# Mutating a minibinder against a putative pre-16S rRNA nuclease

The target is a putative pre-16S rRNA nuclease from Pseudomonadota, possibly a single domain of the full protein. The binding site spans helices in the latter part of its chain, neighboring strands and nearby loops, and mixes nonpolar side chains with charged ones.

Target sequence: MYEKITRVLGFDYGKKRIGIATGQTITNTASPCTTLVQVDGNPDWKAIGDEIQQWGPQALIVGMPYHTDTSENKMTATTRQFAYELEKRFNLPVLEVNETLSSDEAEEILKSRIKINQQNKHEIDRMAAAIIVQRWLDLQIQSST

The binder is a helical miniprotein of 63 residues that meets the target mainly through its second and third helices.

Starting sequence: MTLEELEEYIRRLEARLESMSDEEISRMFRDLNGLYEKYAREGDRAKNRALIDFAERLVKILQ

Predicted starting complex, target first:
């Protein structure tokens, strides 16, 4: 009999930073946790391991950046490698949640006004990770009968 | 705050977004994450959902 997943840890992988969030299936809630800084494109695997040990998740969630036509790009390949290393290092299931890259006129306007800086980058990253975890949680409800 | 008050708060933020300074935007993200953590801990699904829907719109703009 397979154990039910009750706790998850989600990752918003980026070139410089990785956003982390926690998730609980019982309450169907995600919560922003922390942001880790990468050195020379290398994840801080010790810090990731510490977060995994502290939370005790049964599965790890990775946001996968696809184009709207589901084609892969350079960032998709890098994120997939990160997901592979997670599974290899921690021996936990790694589950993917698709992210759709989009553009519109409002987005262009807001990008000129919203700057990523030291004050807000960590908040943005952990918020993004919480969104990823919440998307995964929502899919579990839809797949359950 | 009630769900209606939270939804009005979000509408006000959304209406002001284009005129916000960098410092106001940074404060907005901090405040939103604080509320998100609060309602996630309380298990308040309706308020948590309202915040996540708004956060998704913001994050798509930044990514």
């Amino acid at each position: 009999m397979y154990e039910k997943i009750t706790r998850v840890l989600g990752f918003d992988y980026g070139k410089k930073r990785i956003g982390i969030a926690t998730g609980q299936t019982i309450t169907n809630t995600a919560s922003p946790c922390t942001t880790l800084v990468q050195v020379d494109g290398n994840p801080d695997w010790k810090a990731i391991g510490d977060e995994i040990q502290q939370w005790g998740p049964q599965a790890l969630i990775v946001g996968m950046p696809y184009h709207t036509d589901t084609s892969e790009n350079k960032m998709t390949a890098t994120t997939r490698q990160f997901a592979y290393e997670l599974e290899k290092r921690f021996n936990l299931p790694v589950l993917e949640v698709n992210e759709t890259l989009s553009s519109d006129e409002a987005e262009e306007i807001l990008k000129s006004r919203i700057k990523i800086n030291q004050q807000n980058k960590h908040e943005i990253d952990r918020m993004a990770a919480a969104i990823i975890v919440q998307r995964w949680l929502d899919l579990q409800i839809q797949s359950s009968t | 705050m009630t769900l209606e008050e939270l939804e009005e708060y979000i509408r006000r933020l959304e209406a002001r977004l284009e005129s916000m300074s960098d410092e106001e935007i940074s404060r907005m993200f901090r405040d939103l994450n604080g509320l998100y953590e609060k309602y996630a801990r309380e298990g308040d699904r309706a308020k948590n959902r309202a915040l996540i829907d708004f956060a998704e719109r913001l994050v798509k703009i930044l990514q």

All structures and binding outcomes here come from computational prediction, and none has been measured. Each design is made from the running best and compared with it, beginning with the starting sequence.

## Design 1: A55R

A55R ranks far lower than the start. In binder helix 3, A55 rests against the target's M127 and I131, and with arginine there the binder cannot be placed with confidence. A long, charged side chain probably has no room on this nonpolar patch.

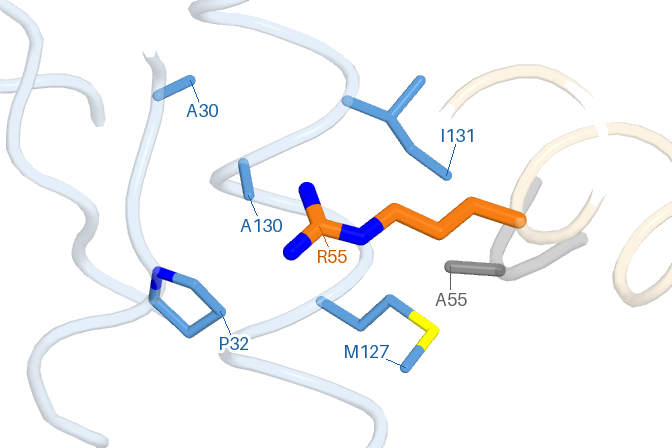
A55R near target M127 and I131, with the old side chain gray, the new one orange and target residues blue. These views use one predicted model apiece and draw its polar contacts as dashes; the text follows the consensus of the predictions, so the two can differ.

## Design 2: E18W+R49S

E18W+R49S is predicted to weaken binding greatly. E18, in binder helix 1, only grazes target R113, while R49 in helix 3 forms a salt bridge with target D138. The mutant has no reliable binding pose. Losing the bridge is a plausible cause, but the bulky tryptophan could also be responsible.

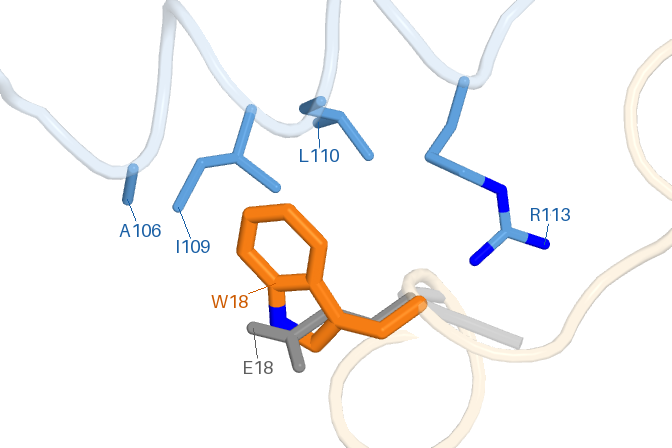
E18W alongside target A106, I109, L110 and R113.

## Design 3: Y36M

With Y36M, the design ranks far higher and becomes the running best. The tyrosine in binder helix 2 lies against target A30, P32 and A130. Methionine keeps P32 and reaches M127 instead. Elsewhere, binder R49 gains contact with target Q134, and binder I52 with target A30. A flexible nonpolar chain seems to fit here better than a rigid ring, perhaps letting helix 3 settle closer.

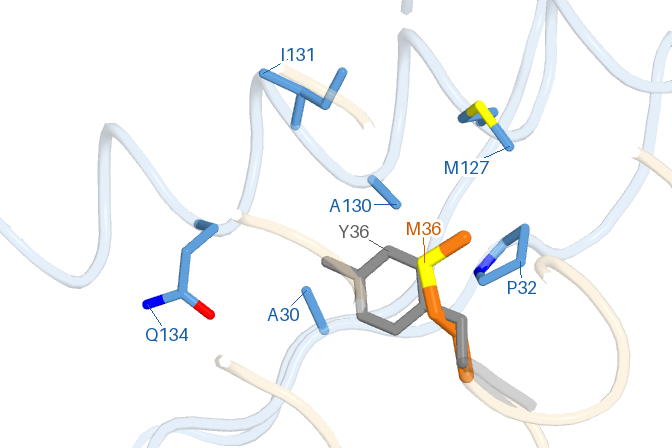
Y36M among target A30, P32, M127 and A130.

## Design 4: S26R+I61L

S26R+I61L is predicted to impair binding severely relative to the Y36M design. In binder helix 2, S26 hydrogen bonds to target N120, whereas arginine only brushes Q119 and N120. Position 61 in helix 3 scarcely reaches target R113 with either side chain. Other contacts shift too: binder D22 gains a salt bridge to target K115, and binder E37 loses its bridge to target R126. The lost serine hydrogen bond may matter, though neither mutation is tested alone.

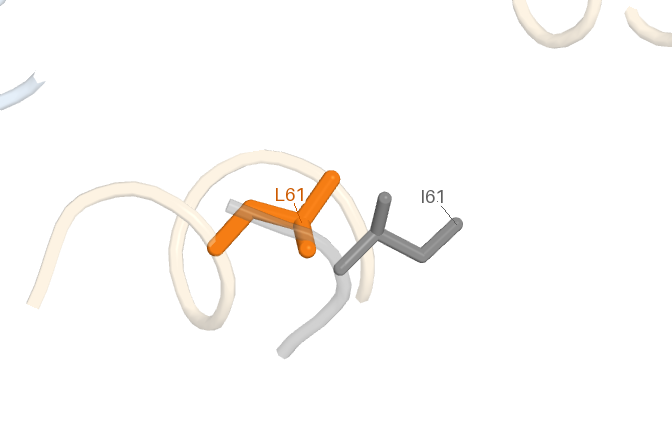
I61L, with no target residue close enough to be drawn.

## Design 5: R45A+I52M

R45A+I52M ranks about level with the running best and is not kept. Both positions are in binder helix 3. Alanine gives up the hydrogen bonds from R45 to the backbone of target I26 and T27. Methionine retains the contacts of I52 with target A30, I131 and Q134 and adds A130. The mutations may each be harmless, or their effects may cancel.

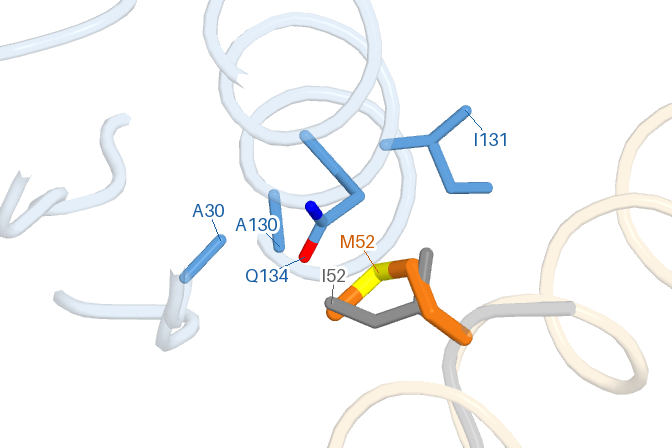
I52M beside target A30, A130, I131 and Q134.

## Design 6: E56P

The single mutation E56P ranks much lower. E56, in binder helix 3, leans on target I131 and forms a salt bridge with R135, while proline retains only the I131 contact. Proline also lacks the backbone NH that helical hydrogen bonding needs, so the cost probably reflects the lost bridge, a strained helix or both.

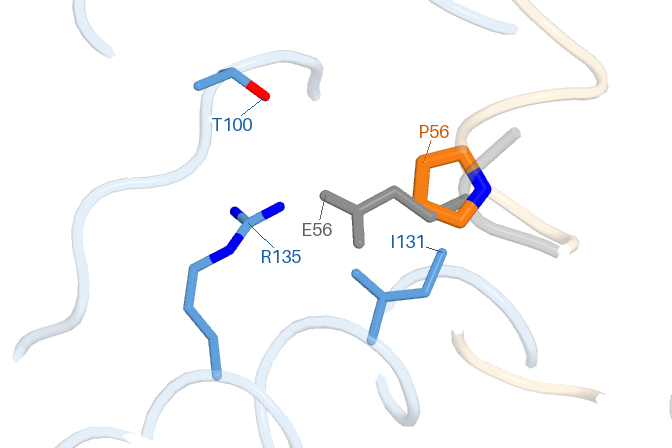
E56P with target T100, I131 and R135.

## Design 7: Q63R

Q63R leaves predicted binding essentially unchanged and is not carried forward. As glutamine, the binder's last residue touches target L101 and I109. As arginine, it just skims L101. Farther away, binder A40 gains a backbone hydrogen bond to target Q24, and binder E37 loses its bridge to target R126. In this pose the new charge finds no acidic partner.

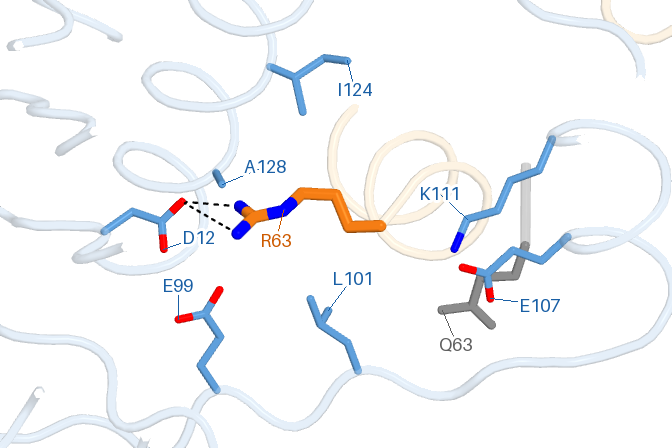
Q63R near target D12, L101 and E107, with the old binder laid onto the new pose.

## Design 8: D44F+R49H

The ranking hardly moves with D44F+R49H, so the running best still carries only Y36M. D44, in a binder loop, has a marginal contact with target T29, and phenylalanine finds no lasting partner. In helix 3, histidine trades the salt bridge with target D138 for hydrogen bonds to target Q134 and the N28 backbone. That bridge appears replaceable, at least when other polar contacts take over.

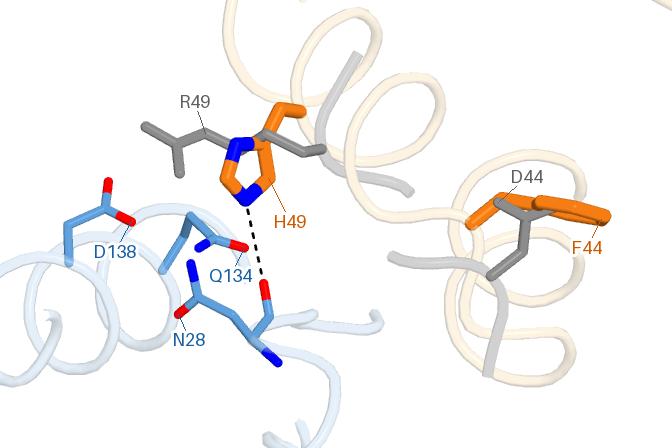
D44F+R49H with target N28, Q134 and D138.

## Design 9: D22A+E37K

D22A+E37K is predicted to weaken binding. Both mutations remove acidic side chains from binder helix 2. Alanine loses most of the contact that D22 makes with target K115. Lysine stays against target P32 but cannot form the salt bridge that E37 makes with target R126. Either loss could contribute.

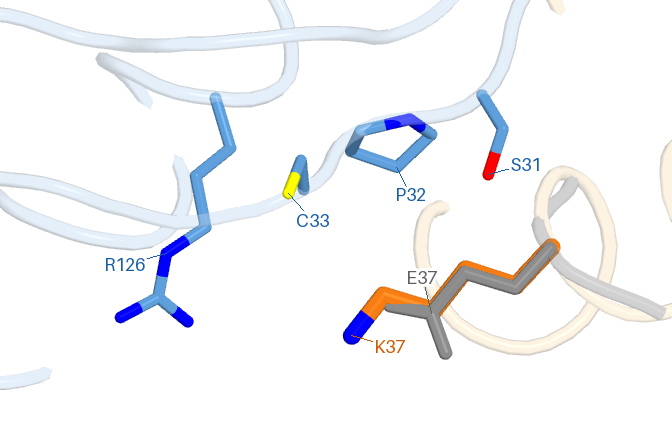
E37K next to target S31, P32, C33 and R126.

## Design 10: L32M+I52W

L32M+I52W ranks far below the running best. Position 32 in binder helix 2 touches target M127 as either leucine or methionine. In helix 3, tryptophan keeps target I131 and Q134 but loses A30, and binder R49 slips off target Q134. The contact changes cluster around the tryptophan, which suggests that it is too bulky, although L32M cannot be cleared.

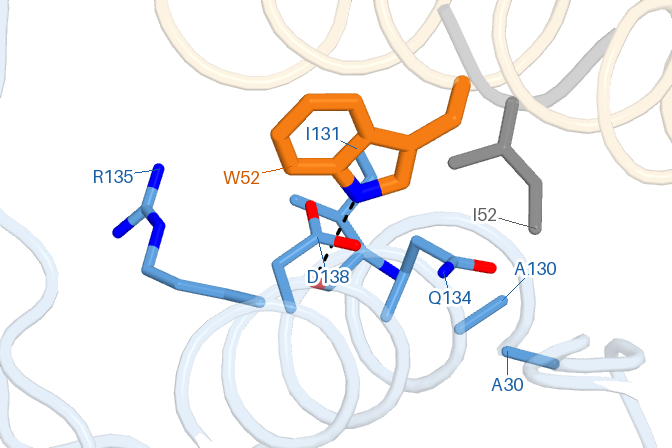
I52W amid target A30, A130, I131 and Q134.

## Design 11: F29G+I52V

Together, F29G+I52V are predicted to impair binding sharply. The F29 ring in binder helix 2 covers target I124 and M127, whereas glycine makes only glancing contact with E123 and M127. In helix 3, the shorter valine no longer reaches target A30. Both mutations remove nonpolar surface, and glycine tends to destabilize helices, so several effects probably add up.

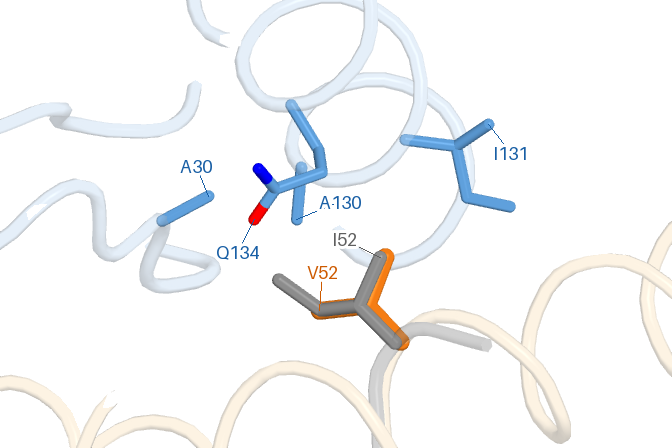
I52V facing target A30, A130, I131 and Q134.

## Design 12: N33W

N33W on its own ranks far lower. In binder helix 2, N33 nestles among target P32, R126 and M127 and hydrogen bonds to both the side chain and backbone of E123. With tryptophan, no dependable pose emerges. The large ring likely neither fits this space nor reproduces the small amide's hydrogen bonds.

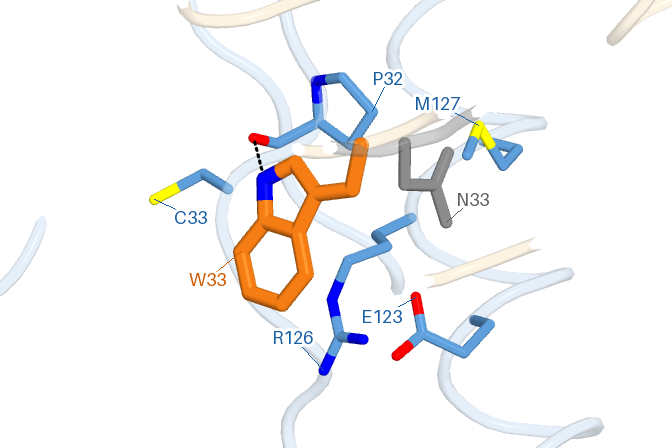
N33W with target P32, E123, R126 and M127.

## Design 13: E37R+R45A

E37R+R45A is predicted to strengthen binding, and both mutations join Y36M in the running best. In binder helix 2, R37 still touches target P32 and now hydrogen bonds to its backbone, although the salt bridge with target R126 gives way to a close approach of like charges. In helix 3, A45 again forfeits the hydrogen bonds to target I26 and T27.

The new backbone bond, which the lysine in design 9 does not make, may outweigh these costs. Neither mutation is tested alone, however, so the gain belongs to the pair.

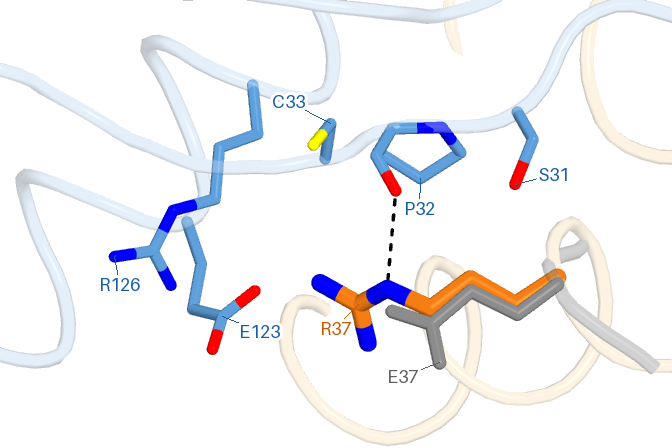
E37R near target S31, P32, C33 and R126.

## Design 14: N33H+M36F

N33H+M36F ranks lower than the new running best. Both sit in binder helix 2. Histidine gives up target E123 and M127 and hydrogen bonds to the backbone of target P32, while binder R37 loses its hold there. Phenylalanine touches target S31 and P32 but, like the earlier tyrosine, misses M127. The pair seems to loosen the binder's grip on the helix that carries target E123 and M127.

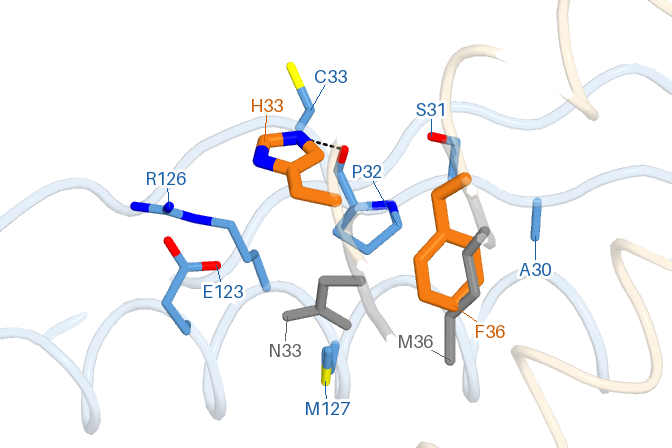
N33H+M36F among target S31, P32, E123 and M127.

## Design 15: N33F+R37E

For N33F+R37E, the prediction is much weaker binding. In binder helix 2, phenylalanine contacts target P32, E123, R126 and M127, but its ring cannot supply the hydrogen bonds of N33. The restored glutamate loses target P32, barely reaches S31 and does not recover its former bridge to R126. Added packing is apparently a poor exchange for the polar contacts at these positions.

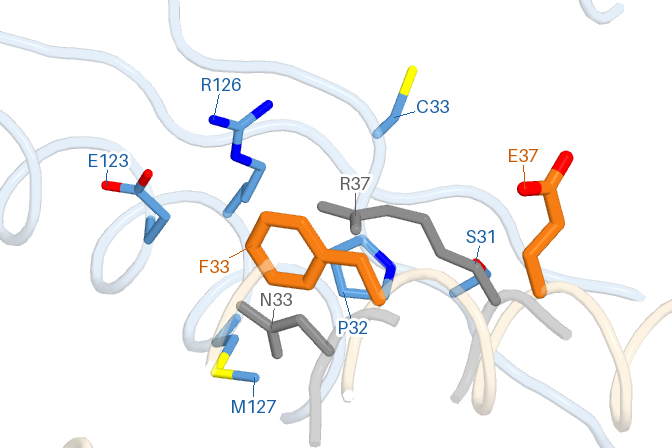
N33F+R37E beside target S31, P32, E123, R126 and M127.

## Design 16: L62F+Q63R

L62F+Q63R is predicted to improve binding and becomes the running best. At the end of binder helix 3, leucine touches target L110, whereas phenylalanine lies against the loop residues I114 and I116. Binder position 63 leaves target I109 to form salt bridges with D12 and D125, a backbone hydrogen bond to K111 and a contact with I124. Binder E18 also gains a salt bridge to target R113.

Q63R alone makes no real difference in design 7. Phenylalanine may therefore reposition the tail so that arginine reaches the acidic residues, though E37R+R45A has also entered the background since then.

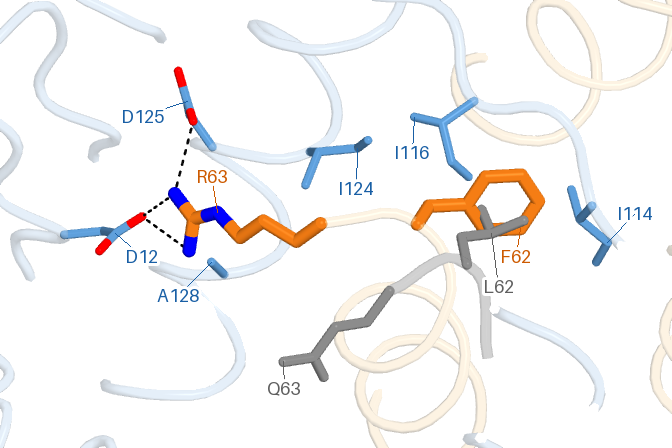
L62F+Q63R near target D12, I114, I116 and D125, with the old binder laid onto the new pose.

## Design 17: N48L

N48L ranks lower and is not kept. In binder helix 3, N48 touches target T29 and hydrogen bonds to the backbone of A30. Leucine contacts both but cannot make that bond. Binder L32 and L58 gain contact with target M127, while binder S26 loses a hydrogen bond to target Q119. The target's polar backbone probably favors the amide over a nonpolar group of similar size.

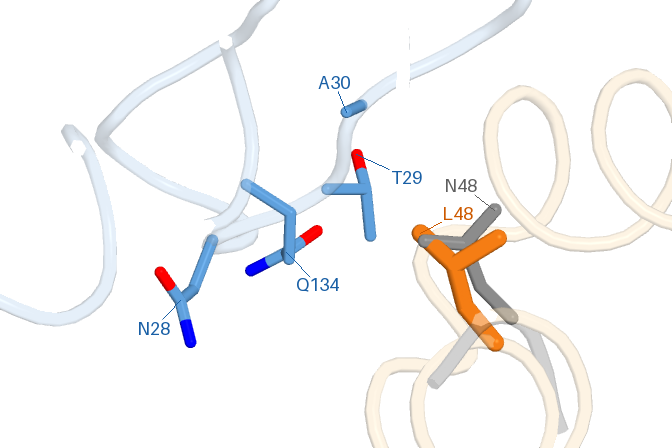
N48L with target N28, T29, A30 and Q134.

## The final design

The best overall is design 16, which carries Y36M+E37R+R45A+L62F+Q63R. It ranks far higher than the start, and its interface is predicted with confidence.

Final sequence: MTLEELEEYIRRLEARLESMSDEEISRMFRDLNGLMRKYAREGDAAKNRALIDFAERLVKIFR

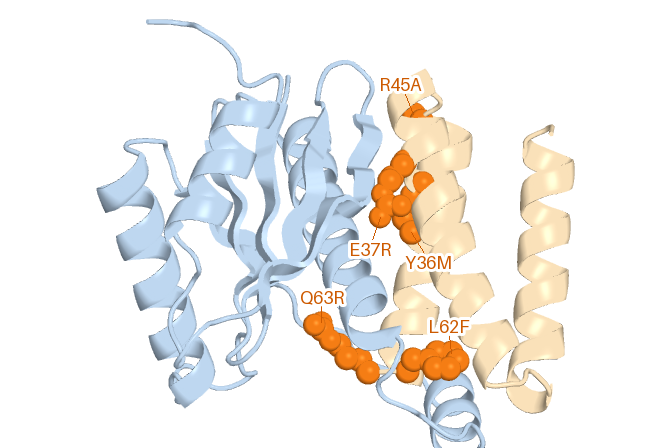
The whole final complex, with the target pale blue, the binder pale orange and side chains that differ from the start as orange spheres.

## What this target wants from a binder

The predictions favor a closely fitted nonpolar core over target P32, I124, M127 and I131. The binder supplies it with an aromatic ring at 29, a flexible methionine at 36, a medium-sized side chain at 52 and a small alanine at 55. The evidence is most direct for 36 and 55, which are each mutated alone.

Around that core, they favor specific polar partners. Binder N33 hydrogen bonds to target E123, binder S26 to target N120, and binder R37 and N48 to the target backbone at P32 and A30. An acid at binder position 56 pairs with target R135, while position 49 seems able to use either a salt bridge or hydrogen bonds. At the binder's tail, F62 and R63 are favored together, with the ring on target I114 and I116 and the charge at target D12 and D125.

The changes to avoid, by these predictions, are arginine at binder position 55, proline at 56, leucine at 48 and rings at 33 or 36. Paired mutations also argue, less directly, against glycine at 29 and tryptophan or valine at 52. Where extra nonpolar contact comes at the price of the hydrogen bonds of binder N33 or N48, the designs rank lower.